Student: The target is a biotin-requiring enzyme from Clostridia: MEVKARIPGKVISLSVKEGDTVKTRALLAVMEAMKMEQPVASPVDGVVKKINVNVGDKVKSGDVLMSIE

The starting minibinder is: MTPEQVLLIAELIFYRGNIRNHLANGRLTLAEAEEFLSNVRLRHANIRRRVRRHGSDSAEILRLFRQARRAVRALERRVARMRQ

Predicted complex (target, then binder):
Amino acid sequence: MEVKARIPGKVISLSVKEGDTVKTRALLAVMEAMKMEQPVASPVDGVVKKINVNVGDKVKSGDVLMSIE
Amino acid sequence: MTPEQVLLIAELIFYRGNIRNHLANGRLTLAEAEEFLSNVRLRHANIRRRVRRHGSDSAEILRLFRQARRAVRALERRVARMRQ
Repeated sequence: MEVKARIPGKVISLSVKEGDTVKTRALLAVMEAMKMEQPVASPVDGVVKKINVNVGDKVKSGDVLMSIE
Repeated sequence: MTPEQVLLIAELIFYRGNIRNHLANGRLTLAEAEEFLSNVRLRHANIRRRVRRHGSDSAEILRLFRQARRAVRALERRVARMRQ
């Protein structure tokens, strides 16, 4: 499953690494959007397959942040 | 629990926390507080629609939304006092 940015923003932190096992609701990343911190939580249980972003990256709505399988 | 509900819960927790942190900050100027309130109101409207659409059958979401509403009202009162 691809985890996408819902709105434009900047990646503030990543809480997981490729290969990590995550559960539903696990915190994956924190973004700054509309001058507020915004969490990115896992919608599913799975393993982090790929992380497409780095801390500091600006992203647009729909950009893939990471994939969970 | 649906993926949309998962995201909504996470957003509500962070949103409430962000407001509470700003309310605790004694260093805000009026201009900073007004800008933050404007952003909060925009974000709150989006959250309210999603709670209505996806959260009406979740006690956890409804509880978090009530807490967030109280935080917004407290922020509104703070800004109103600063304008005096």

Tutor: None of these binders has been made or tested, so all structures and outcomes are predictions.

Student: Is N18K, in the binder's first helix, an upgrade?

Tutor: No, it is predicted to be more of a sidegrade. Neither version can be placed reliably on the target, so the starting design remains our baseline.

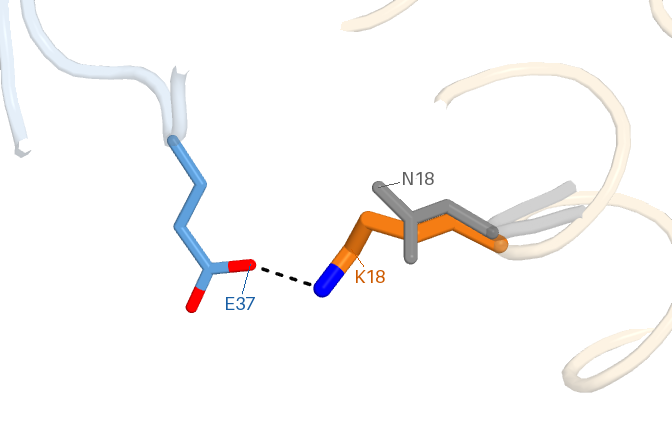
N18K near target E37, with the old binder laid onto the new pose, the old side chain gray, the new one orange and the target blue. Each close-up shows one of several predicted models, with close polar atoms joined by dashes; the discussion ignores those that don't recur across predictions.

Student: Could F36M, in helix 2, boost predicted affinity?

Tutor: No, it likely reduces it. A flexible chain replaces an aromatic ring, but there is no dependable pose to explain the loss.

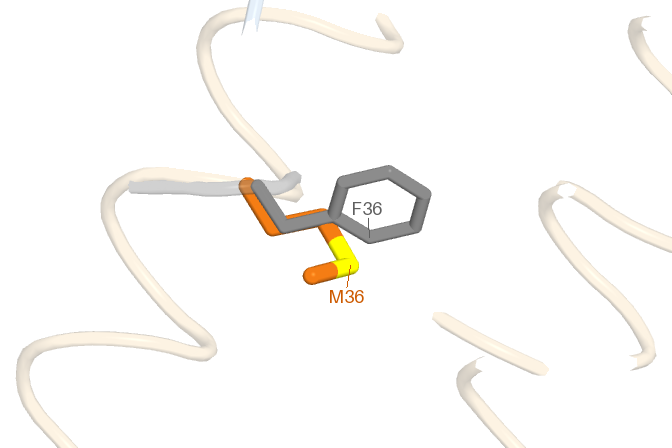
F36M, with the old binder laid onto the new pose and no target residue close enough to draw.

Student: Is E60D, in helix 3, likely to strengthen binding?

Tutor: No, it is predicted to weaken it. The side chain stays acidic and gets shorter, but its partners are uncertain.

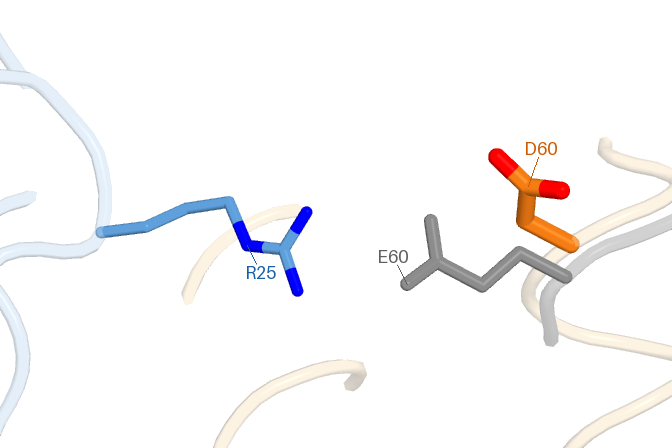
E60D with target R25.

Student: Is R43I, in helix 2, an upgrade?

Tutor: No, a predicted downgrade. A branched hydrocarbon replaces a positive charge, though with the pose unresolved, no particular contact can be blamed.

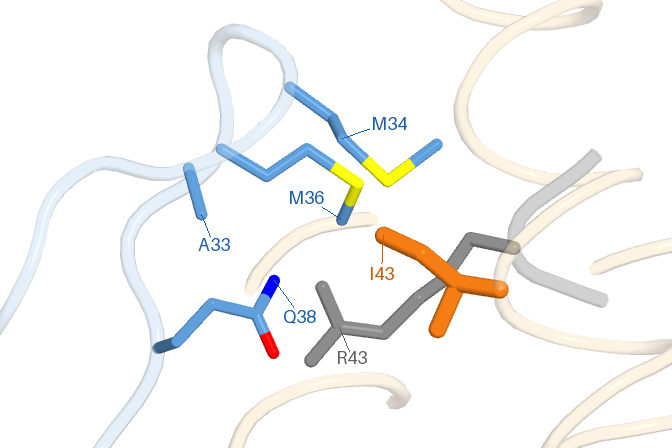
R43I with target A33, M34, M36 and Q38.

Student: Could V6L, in helix 1, boost computed binding?

Tutor: No, it likely reduces it. Leucine adds bulk, but the binder's placement is still too uncertain to say why that hurts.

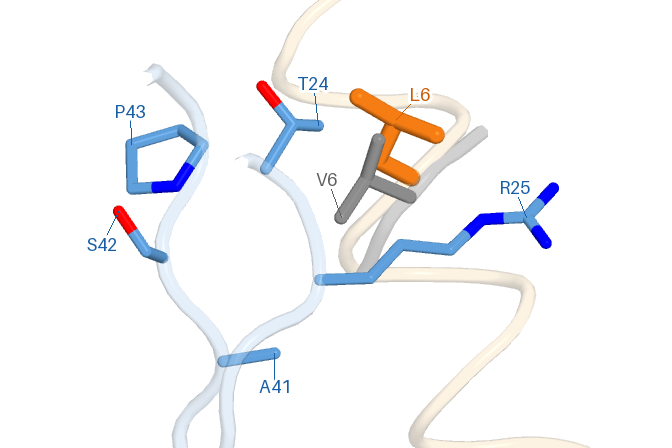
V6L with target T24, R25, A41, S42 and P43.

Student: Is L7A, next door, likely to strengthen binding?

Tutor: Yes, the predicted gain is large. The binder now takes a well-defined pose, with its A7 just grazing target R6. Since alanine contributes so little contact, leucine may have been obstructing the helix's approach. This design becomes the baseline.

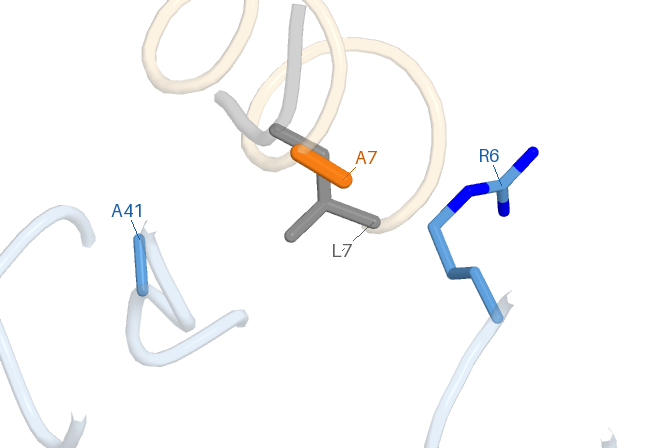
L7A with target R6 and A41.

Student: Is R43K, in helix 2, an upgrade on that?

Tutor: Yes, a predicted upgrade, and it carries forward. Arginine hydrogen-bonds to the backbone of target A33 and rests against M34 and M36. Lysine keeps the M36 contact and hydrogen-bonds to target Q38, which binder E11 stops touching. The shorter positive side chain may suit Q38 better.

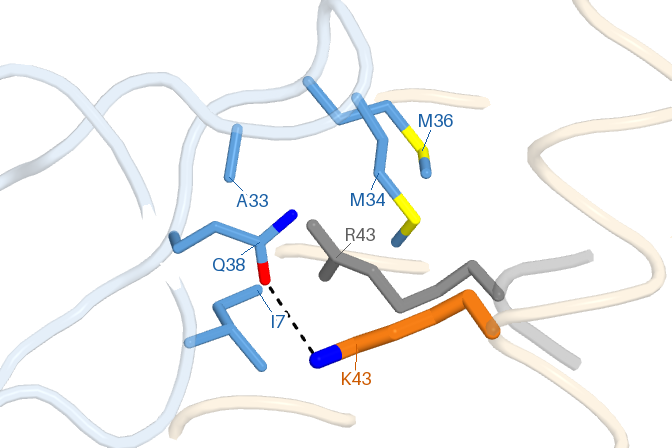
R43K with target I7, A33, M34, M36 and Q38.

Student: Could F36M boost modelled binding on this baseline?

Tutor: No, it likely reduces it here too. Binder F36 lies against target M36, whereas methionine finds no lasting contact, suggesting that the ring fits better. Binder K43 also ends up near target R6, a like charge.

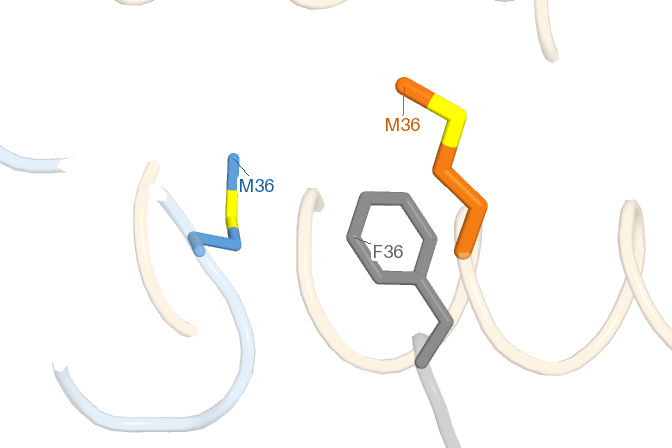
F36M with target M36.

Student: Is E11Q, in helix 1, likely to strengthen binding?

Tutor: No, it is expected to weaken it greatly. Both side chains touch target P39, but only glutamate forms a salt bridge with target R6. Their shapes are similar, so charge is probably what matters. A new contact between binder V6 and target T24 does not compensate.

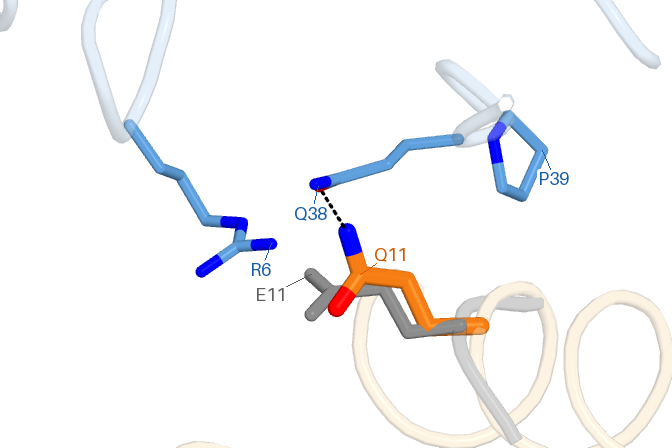
E11Q with target R6, Q38 and P39.

Student: Is A10G, in the same helix, an upgrade?

Tutor: No, a large predicted downgrade. Alanine's methyl group sits against target P39, which glycine hardly reaches. Glycine may also loosen the helix.

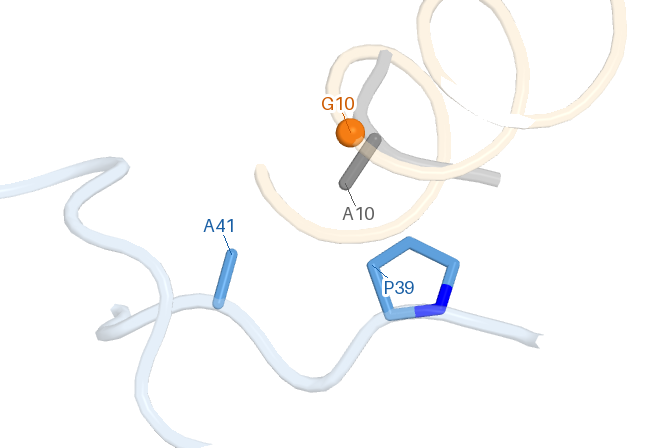
A10G with target P39 and A41.

Student: Could H44F, in helix 2, boost predicted affinity?

Tutor: No, it likely reduces it sharply. Neither residue keeps contact with the target, so the effect seems indirect. Binder A10 loses target P39 and binder K43 loses target M36, while binder V6 and Y15 pick up target T24 and E37, respectively. The larger ring may shift how the helices sit.

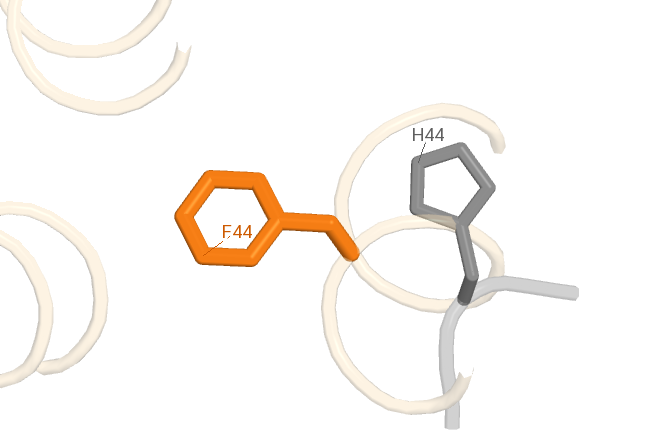
H44F, with no target residue close enough to draw.

Student: Is F14D, in helix 1, likely to strengthen binding?

Tutor: No, predicted binding is far weaker. Phenylalanine covers target V30, E37 and P39, and with aspartate the binder no longer has a reliable pose. A small acid is probably a poor match for that largely nonpolar patch, especially beside the negative E37.

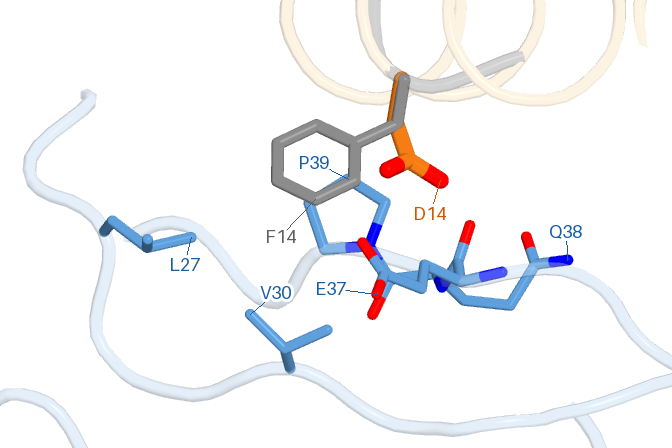
F14D, laid onto the earlier design's pose, with target L27, V30, E37, Q38 and P39.

Student: Is I9Y, also in helix 1, an upgrade?

Tutor: No, a predicted downgrade. Both residues lean on target R25, and binder V6 even gains contact with target P43, so the contacts do not explain it.

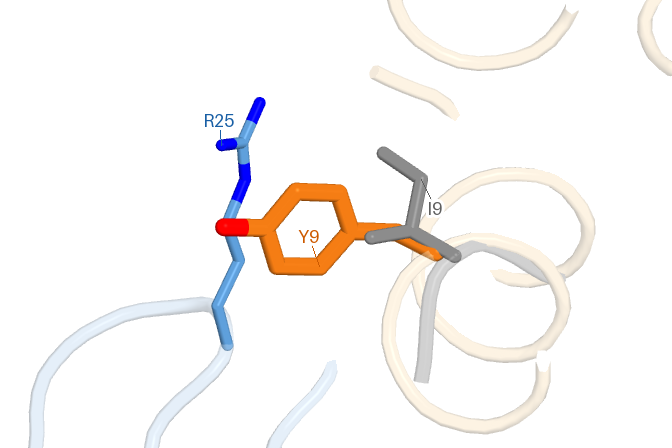
I9Y with target R25.

Student: Could Y15L, further along that helix, boost computed binding?

Tutor: Yes, it likely boosts it greatly, and the edit joins the baseline. Both residues only brush target M36, and binder K43 loses its contact with that methionine, so the contacts offer no clear reason. Perhaps the smaller, helix-friendly leucine helps the binder settle.

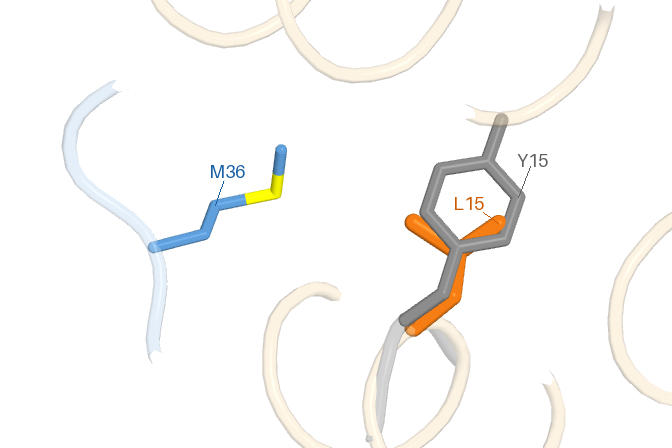
Y15L with target M36.

Student: Is A10V, in helix 1, likely to strengthen binding?

Tutor: No, it is predicted to weaken it severely. Valine reaches target R25 and A41 as well as P39, and binder V6 and K43 gain contacts too. However, binder F14 loses target V30 and Q38, and binder F36 loses target M36. The extra bulk may prop those rings away. Since glycine also fares badly, alanine seems to match the space available.

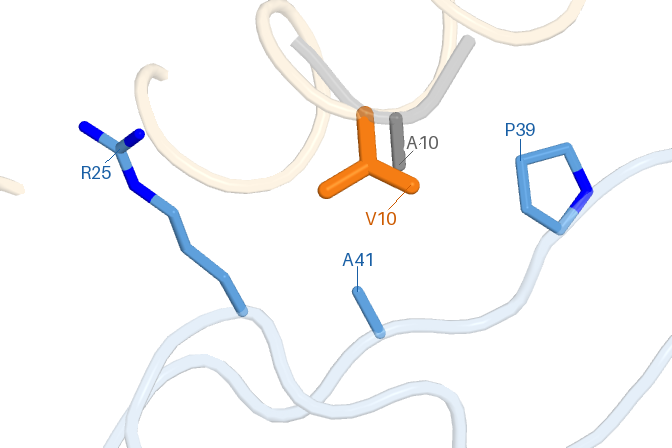
A10V with target R25, P39 and A41.

Student: Is E35Q, in helix 2, an upgrade?

Tutor: No, a predicted sidegrade, so the baseline stands. Glutamate lies against target K35 and forms a salt bridge with it, while glutamine makes no stable contact. That bridge apparently adds little, perhaps because water competes for it.

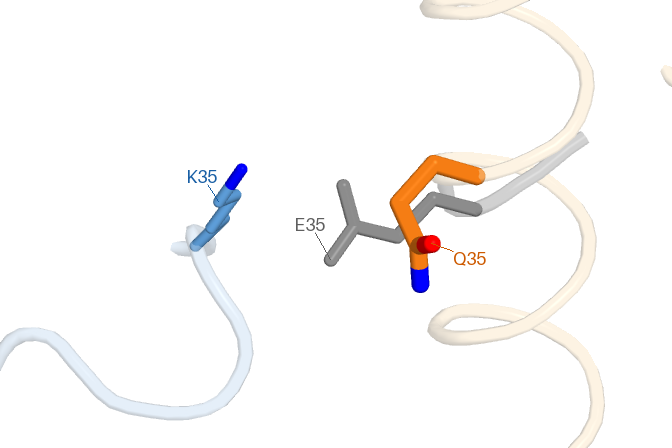
E35Q with target K35.

Student: Which design comes out best overall?

Tutor: The one carrying L7A, Y15L and R43K, which has a confidently modelled interface and is predicted to bind far better than the start: MTPEQVALIAELIFLRGNIRNHLANGRLTLAEAEEFLSNVRLKHANIRRRVRRHGSDSAEILRLFRQARRAVRALERRVARMRQ

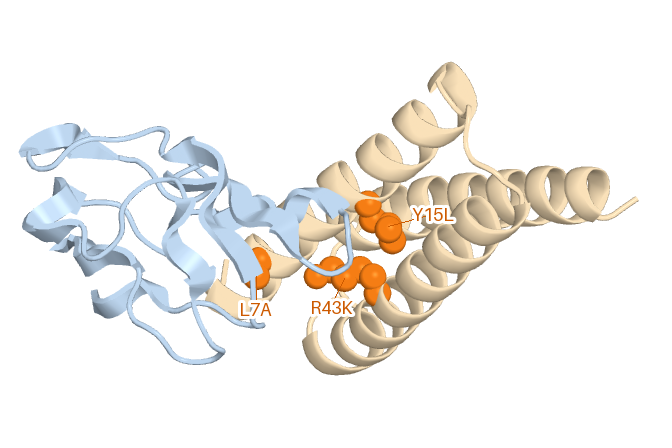
The whole final complex, with the target pale blue, the binder pale orange and the side chains changed by L7A, Y15L and R43K as orange spheres.

Student: What does this target want from a binder?

Tutor: The predictions favor a first helix that fits closely against the target strand around P39. Binder F14 supplies an aromatic ring over target L27, V30 and E37 through P39, and binder E11 supplies a negative charge for target R6. Of the residues compared, alanine is preferred at binder positions 7 and 10, and leucine at 15.

On helix 2, they favor phenylalanine at 36 against target M36 and lysine at 43 hydrogen-bonding to target Q38, while the charge on binder E35 seems dispensable. Binder N18 and N39 hydrogen-bond to the target backbone, and binder V6, I9 and E60 meet target R25, though the worth of each of those contacts is less clear.

The predictions argue against neutralizing binder E11, putting an acid at 14, shrinking 10 to glycine, or adding bulk at 6, 9, 10 or 44. A side chain that touches more of the target can still lower predicted affinity, so judge each edit by what happens across the whole interface.